The binder covers a patch of holo-[acyl-carrier-protein] synthase from Microbacteriaceae where an alanine-rich helix lies beside strands and connecting loops. Much of this surface consists of small or nonpolar side chains, with glutamates and a tryptophan among them.

Target sequence: MIVGIGVDLVDIPRFERSLERTPRLLERLFTSGERVLAPRSLAARYAAKEALIKALGGSDGVHWTEIEITPEPSGRPWFTLTGSTAEVVAARGITSLHLSMSHDAGLATAYVVAESESEPQTTDAAAAGPAGEQVAA

The binder is a nanobody (VHH) that starts as: QWQLVESGGGLVQAGGSLRLSCTASGFTVSEAITGWYRQTAGNEREWVAFINTGGGTKYADSVKGRFTISRDNAKNTVYLQMNSLKPEDTAVYYCAAFNFTSRKSSWGQGTPVTVSS

Co-folded model of the target and the binder:
């Protein structure tokens, strides 16, 4: 079941100027493994982290350096989450995060889909009873 | 593959206590964020409590001071001790485990809890 969707679009030259103006931004937004990437790749990862936050519906408990975008051997990007950010994602019952990134025409974009394990299908709950009558163990 | 089995649900009077158990197979509970969720009829599933890989715990505001999550690594089991139960705690309780580095997760089938007034 899809529980959140996020998309973000980043102007690469503007993003690059932001990093030049504020050098500590690199450390605040990116993991040590990410900081060595070219500006275009960093812009795509910025878009990915923004899209993730949108898919979560807010940034409470989310720390940018706990989010790392790593390539699979195929080249497909995916999220590795740690710390309180992993806990926030788990608290929403999210079992899968899907990520796609692209850059073209001076723009970087990212698209995130958050899925949970299947919940009971939404049916008319008119016949739904109260919780079960089992004796306490 | 990761499997979780809940037990310990049932009927209890308001003010009473109940302990839920969640036994894992296919993985060691300490390698995952393991937690409890609950769902009432007509509502979305709500997070209740976590225990993280390092043993740190976190609780939803609605249960702080009344519920305690714990882990027994020897039994590969996570517990939810629920004290001072209220009718609004009536729900189906689900155990879940997550690892966002290995991208593995699992949900239990749920155990119903009814708190009568």
């Amino acid at each position: 079941m899809i529980v959140g969707i996020g998309v973000d679009l980043v102007d690469i030259p503007r993003f690059e100027r932001s990093l030049e103006r504020t050098p500590r931004l690199l450390e605040r937004l990116f993991t040590s493994g990410e900081r060595v990437l070219a500006p275009r790749s960093l812009a795509a990862r910025y878009a990915a982290k923004e899209a993730l936050i949108k898919a979560l519906g807010g940034s409470d408990g989310v720390h940018w350096t706990e989010i790392e975008i790593t390539p699979e051997p195929s080249g497909r990007p995916w999220f590795t989450l740690t710390g309180s950010t992993a806990e926030v994602v788990a608290a929403r019952g999210i079992t899968s995060l899907h990520l796609s990134m692209s850059h073209d025409a001076g723009l970087a974009t990212a698209y995130v889909v958050a899925e949970s394990e299947s919940e009971p299908q939404t049916t008319d709950a008119a016949a739904a009873g109260p919780a079960g009558e089992q004796v306490a163990a | 593959q990761w499997q979780l089995v809940e037990s310990g649900g049932g009927l209890v009077q308001a003010g009473g206590s109940l302990r839920l158990s969640c036994t894992a197979s296919g993985f060691t509970v300490s390698e995952a964020i393991t937690g409890w969720y609950r769902q009432t009829a007509g509502n979305e599933r709500e997070w209740v409590a976590f225990i993280n890989t390092g043993g740190g715990t976190k609780y939803a505001d609605s249960v702080k001071g009344r519920f305690t999550i714990s882990r027994d690594n020897a039994k590969n089991t996570v517990y939810l001790q629920m004290n001072s139960l209220k009718p609004e705690d009536t729900a189906v309780y689900y155990c879940a485990a997550f690892n966002f580095t290995s991208r593995k997760s699992s949900w239990g089938q749920g155990t119903p809890v009814t708190v009568s007034s």

Residues are numbered sequentially along each chain, not by an antibody scheme. Every structure and every effect on binding described here is computed, not measured.

## Step 1: N52D/S105T

If N52D/S105T is engineered into the starting binder, the target is predicted to find it a much looser partner. Binder N52 in CDR2 hydrogen-bonds to target E87, while S105 in CDR3 only grazes target T95. The variant has no reliable pose. Repulsion between aspartate and E87 is a plausible cause, though neither change is isolated.

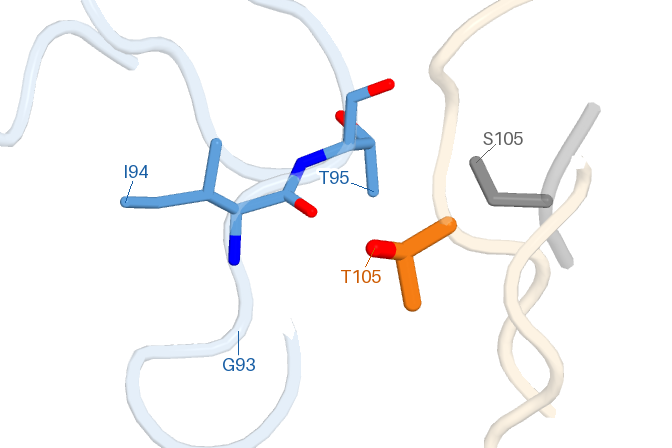
S105T overlaid on the earlier pose, with the old side chain gray, the new one orange and target G93, I94 and T95 blue. In every panel, a dashed line is a polar contact in that particular model; a bond that most other predictions lack is treated as absent in the text.

## Step 2: F50L/K58V/F98Y

With F50L/K58V/F98Y, predicted affinity worsens sharply. In CDR2, F50 rests on target E87, A90 and A91, and K58 forms a salt bridge with E87. CDR3's F98 lies against target A90 and G93. No dependable pose emerges, perhaps because the helix loses both aromatic cover and a charge partner.

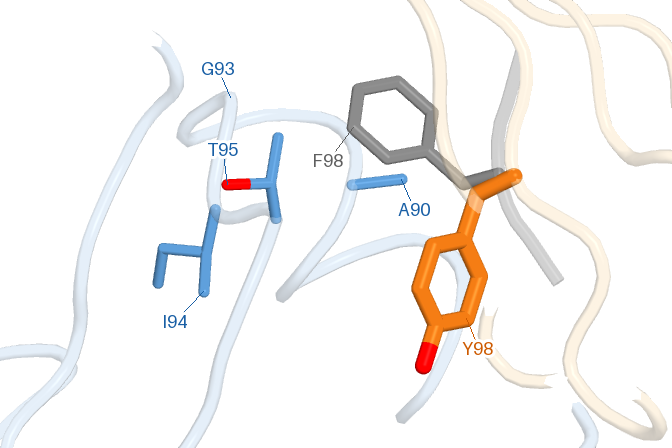
F98Y overlaid on the earlier pose, near target A90, G93, I94 and T95.

## Step 3: A32L/R103K/S105N

The predicted call on A32L/R103K/S105N is that it greatly reduces binding. Binder A32 in CDR1 has no lasting contact and S105 is marginal, but R103 in CDR3 makes a salt bridge to target E72 and leans on W78. Lysine may not reproduce that pairing, although the variant cannot be placed well enough to tell.

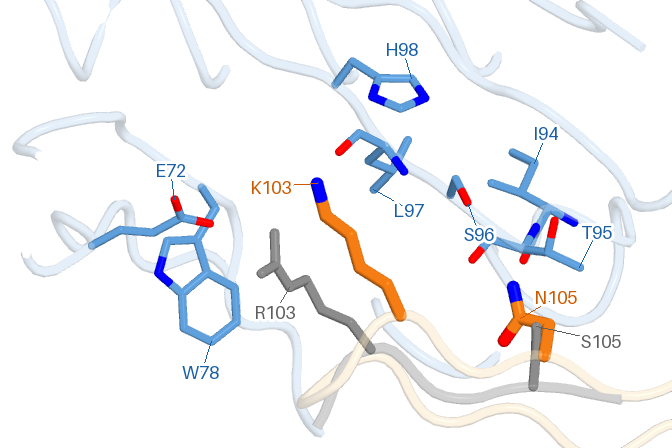
R103K/S105N overlaid on the earlier pose, with target E72, W78 and T95 among the residues drawn.

## Step 4: T101V

With T101V built in, the target is expected to find the binder a tighter partner. This CDR3 position sits against target T80 both before and after. Valine keeps threonine's branched shape but trades its hydroxyl for a methyl, which may suit the contact better.

The pose also shifts. Binder F100 now shares a backbone hydrogen bond with target L81, and binder F50 rests on target E87 alone. This variant becomes the parent sequence.

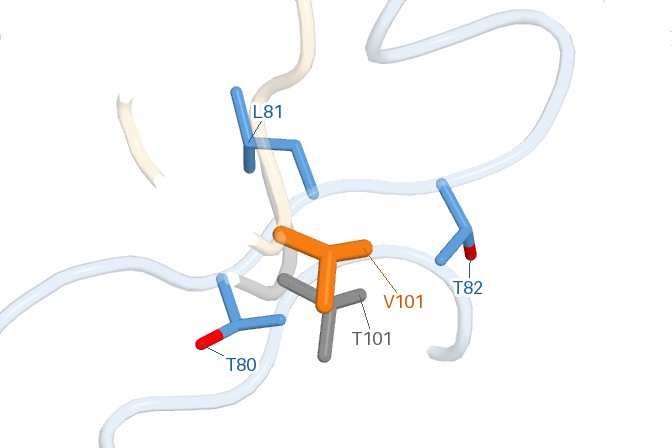
T101V beside target T80, L81 and T82.

## Step 5: F98L/V101Y

After F98L/V101Y, computed affinity falls far below that of the parent sequence. Binder F98 covers target A90 and G93, and V101 meets target T80. The variant lacks a credible pose. Leucine may cover too little at the first site, or tyrosine may be too bulky at the second.

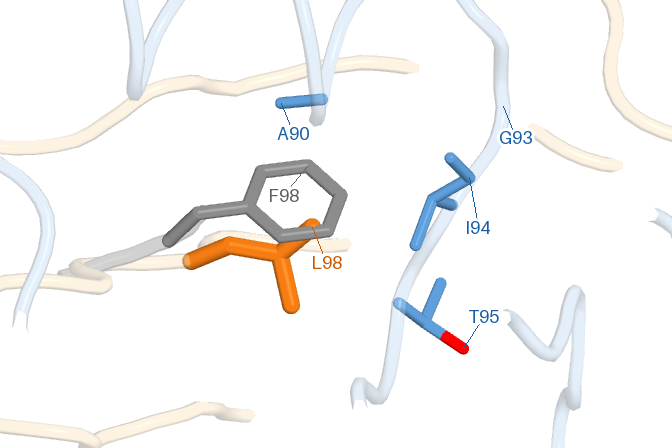
F98L beside target A90, G93, I94 and T95.

## Step 6: F50N/S105N

F50N/S105N is predicted to reduce binding severely. The binder gives up the ring that lies on target E87 and alters its faint contact with target T95, leaving no trustworthy pose. A small amide is probably a poor substitute for that ring, but S105N may contribute too.

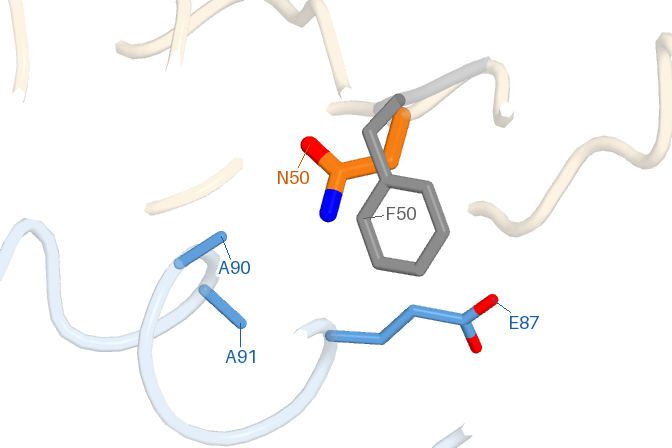
F50N overlaid on the earlier pose, near target E87, A90 and A91.

## Step 7: I33W

If I33W is introduced, the target is predicted to find the binder a far looser partner. I33 in CDR1 fits against target A86, E87 and A90 on the helix. Tryptophan yields no settled pose, which suggests there is too little room for it.

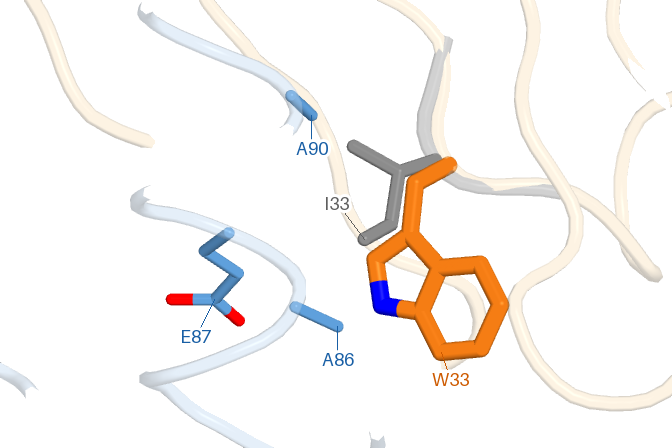
I33W overlaid on the earlier pose, near target A86, E87 and A90.

## Step 8: I33F

With I33F, modelled affinity worsens greatly. Phenylalanine is smaller than tryptophan, yet this binder cannot be placed with confidence either. Together, these single changes suggest that the helix face suits a compact, branched side chain here better than a rigid ring.

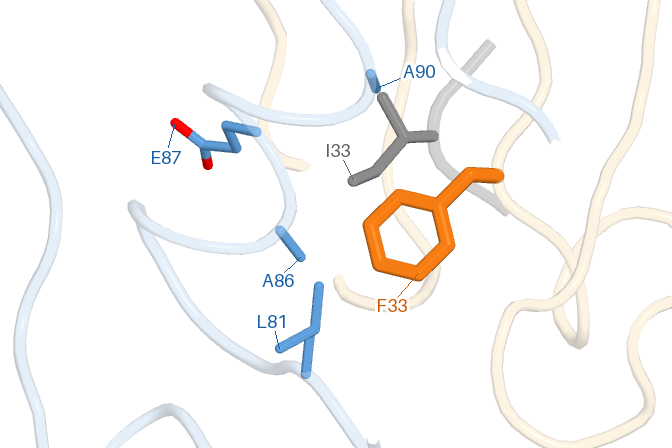
I33F beside target L81, A86, E87 and A90.

## Step 9: G54E/F100Y/R103K

The predicted call on G54E/F100Y/R103K is that it enhances binding. Binder Y100 keeps phenylalanine's backbone bond to target L81 and its packing against L81, A86, V89 and A90. It adds hydrogen bonds to the target backbone at A90 and I94, presumably through its hydroxyl. The pose shifts, and binder F98 gains contact with target I94.

Binder K103 stays on target W78 but loses the E72 salt bridge, and position 54 in CDR2 has no stable contact in either form. Tyrosine is the likeliest source of the gain, though it is not isolated. All three changes enter the parent sequence.

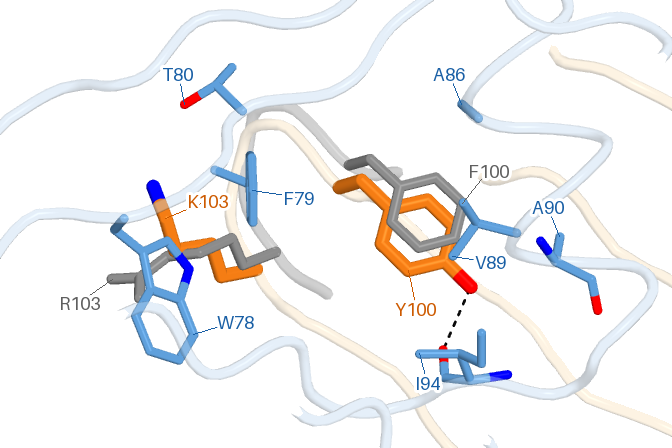
F100Y/R103K with target residues including W78, A86, V89, A90 and I94.

## Step 10: S102K/K103R

Given S102K/K103R, the target is expected to find the binder a tighter partner. The restored R103 recovers the salt bridge to target E72 while remaining on W78. Binder position 102 makes no persistent contact as serine or lysine. Arginine's reach and flat charged group probably explain the gain, although K102 could help indirectly. Both changes join the parent sequence.

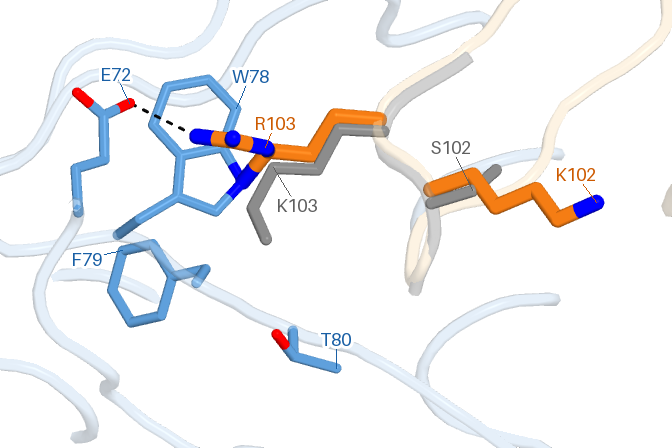
S102K/K103R beside target E72, W78, F79 and T80.

## Step 11: N52D/Y100H

After N52D/Y100H, predicted affinity drops steeply, and no reliable pose remains. Aspartate puts a negative charge where binder N52 bonds to target E87. Histidine is shorter than tyrosine and may not reach the target backbone at A90 and I94. Either could be responsible.

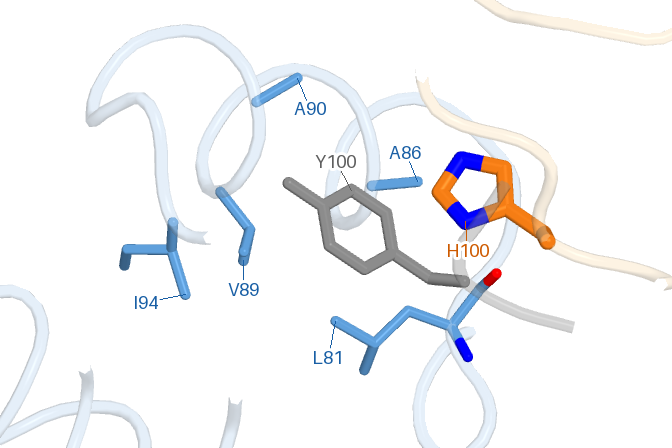
Y100H overlaid on the earlier pose, near target L81, A86, V89, A90 and I94.

## Step 12: Y100F/V101T

Y100F/V101T is predicted to reduce binding greatly. In a shifted pose, binder F100 keeps the ring packing and the bond to target L81, but the hydrogen bonds to target A90 and I94 disappear. Binder T101 still meets target T80. The result fits a role for the tyrosine hydroxyl, although it also undoes the favorable change of step 4.

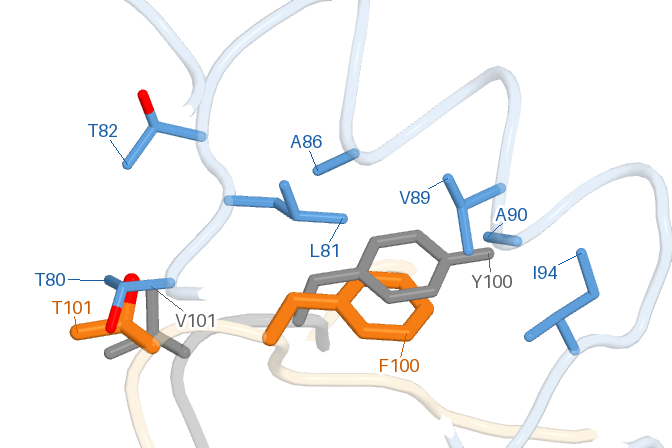
Y100F/V101T with target residues including T80, L81, A90 and I94.

## Step 13: Y100F/R103Q

If Y100F/R103Q is engineered in, the target is predicted to find the binder a much looser partner. The pose moves, and binder position 100 again loses its bonds to target A90 and I94. Binder Q103 stays on target W78 and gains a hydrogen bond to the F79 backbone, but has no salt bridge to E72. The new bond apparently cannot offset these losses.

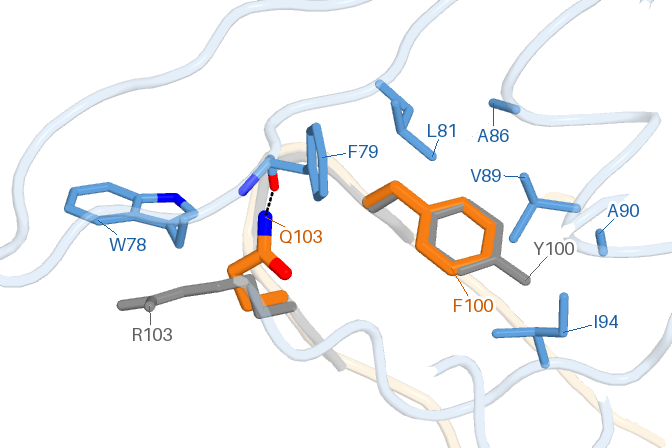
Y100F/R103Q with target residues including W78, F79, A90 and I94.

## Step 14: Y100F/V101T/R103P

With Y100F/V101T/R103P, computed affinity is far worse. The tyrosine's extra hydrogen bonds are gone, and in the altered pose binder T101 only brushes target T80, L81 and T82. Binder P103 touches target W78 but cannot pair with E72. Proline may also constrain CDR3 unfavorably.

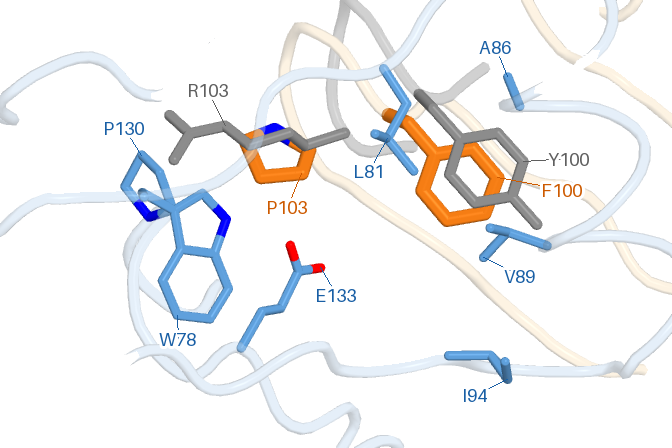
Y100F/R103P with target residues including W78, L81, A86, V89 and I94.

## Step 15: F50K

The predicted call on F50K is a large reduction in binding. As the pose shifts, binder K50 keeps contact with target E87 and adds both a salt bridge to it and a hydrogen bond to its backbone. These contacts do not explain the loss. Burying a flexible, charged side chain in place of a ring may cost more than the new bonds return.

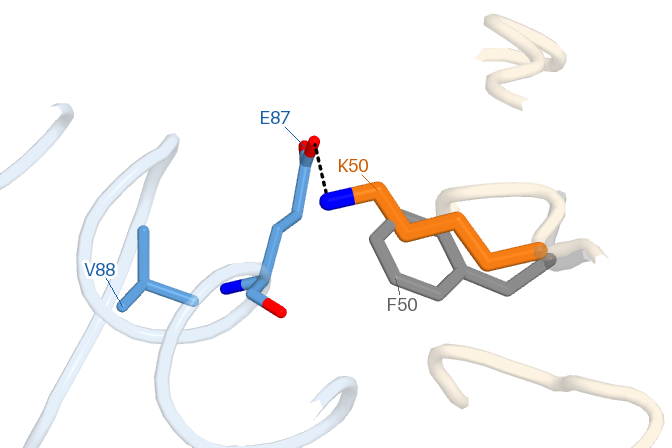
F50K near target E87 and V88, with the old binder overlaid on the new pose.

## Step 16: Y100V/R103N/S105D

With Y100V/R103N/S105D built in, the target is expected to find the binder a far looser partner. The changes remove the ring against the target helix and the charge paired with target E72, and put an acid near target T95. No convincing pose results, plausibly because CDR3 loses its main anchors together.

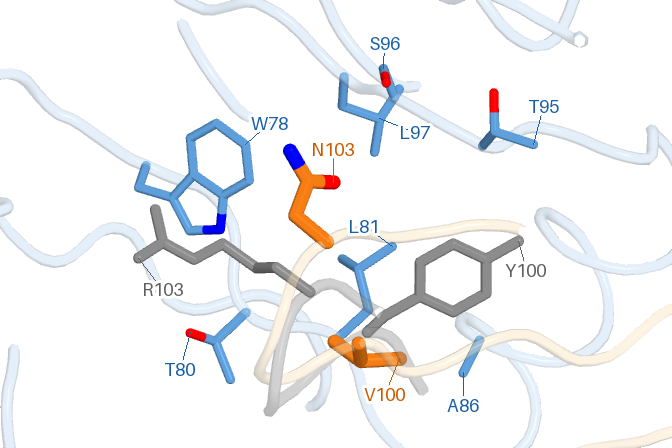
Y100V/R103N overlaid on the earlier pose, with target residues including W78, T80, L81 and A86.

## The resulting design

The best design is the parent sequence from step 10, which carries G54E/F100Y/T101V/S102K relative to the start. It is predicted to bind far better than the starting nanobody, and its interface is modelled with confidence.

Final sequence: QWQLVESGGGLVQAGGSLRLSCTASGFTVSEAITGWYRQTAGNEREWVAFINTEGGTKYADSVKGRFTISRDNAKNTVYLQMNSLKPEDTAVYYCAAFNYVKRKSSWGQGTPVTVSS

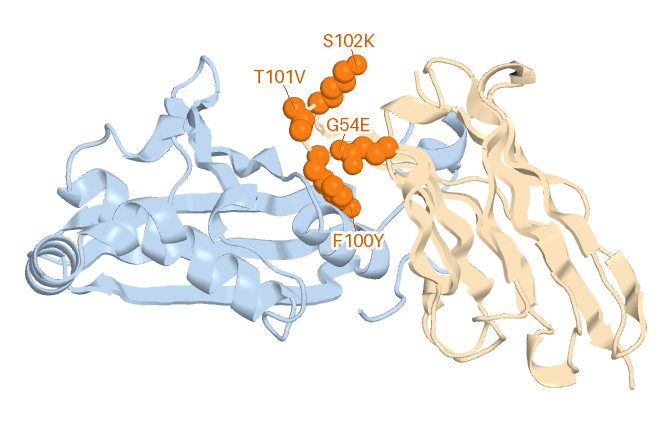
The final complex, with the target pale blue, the binder pale orange and the side chains that differ from the start as orange spheres.

## What this target wants

The predictions favor a CDR3 that spans the target's helix and strands. Tyrosine at binder position 100 offers a ring for target L81, A86, V89 and A90, along with hydrogen bonds to the backbone at A90 and I94. Valine at 101 suits target T80, and arginine at 103 engages both target E72 and W78. Only valine's benefit is shown by a single change, and binder E54 and K102 have no demonstrated role.

Along the helix, the predictions favor keeping the binder's compact I33, aromatic F50 and F98, and neutral, hydrogen-bonding N52. Framework Y37, W47 and W107 also touch the target but remain untested.

The clearest things to avoid are aromatic rings at binder position 33 and lysine at 50, despite its salt bridge. Aspartate at 52 and replacements for F98 or Y100 also accompany large predicted losses, though always alongside other changes.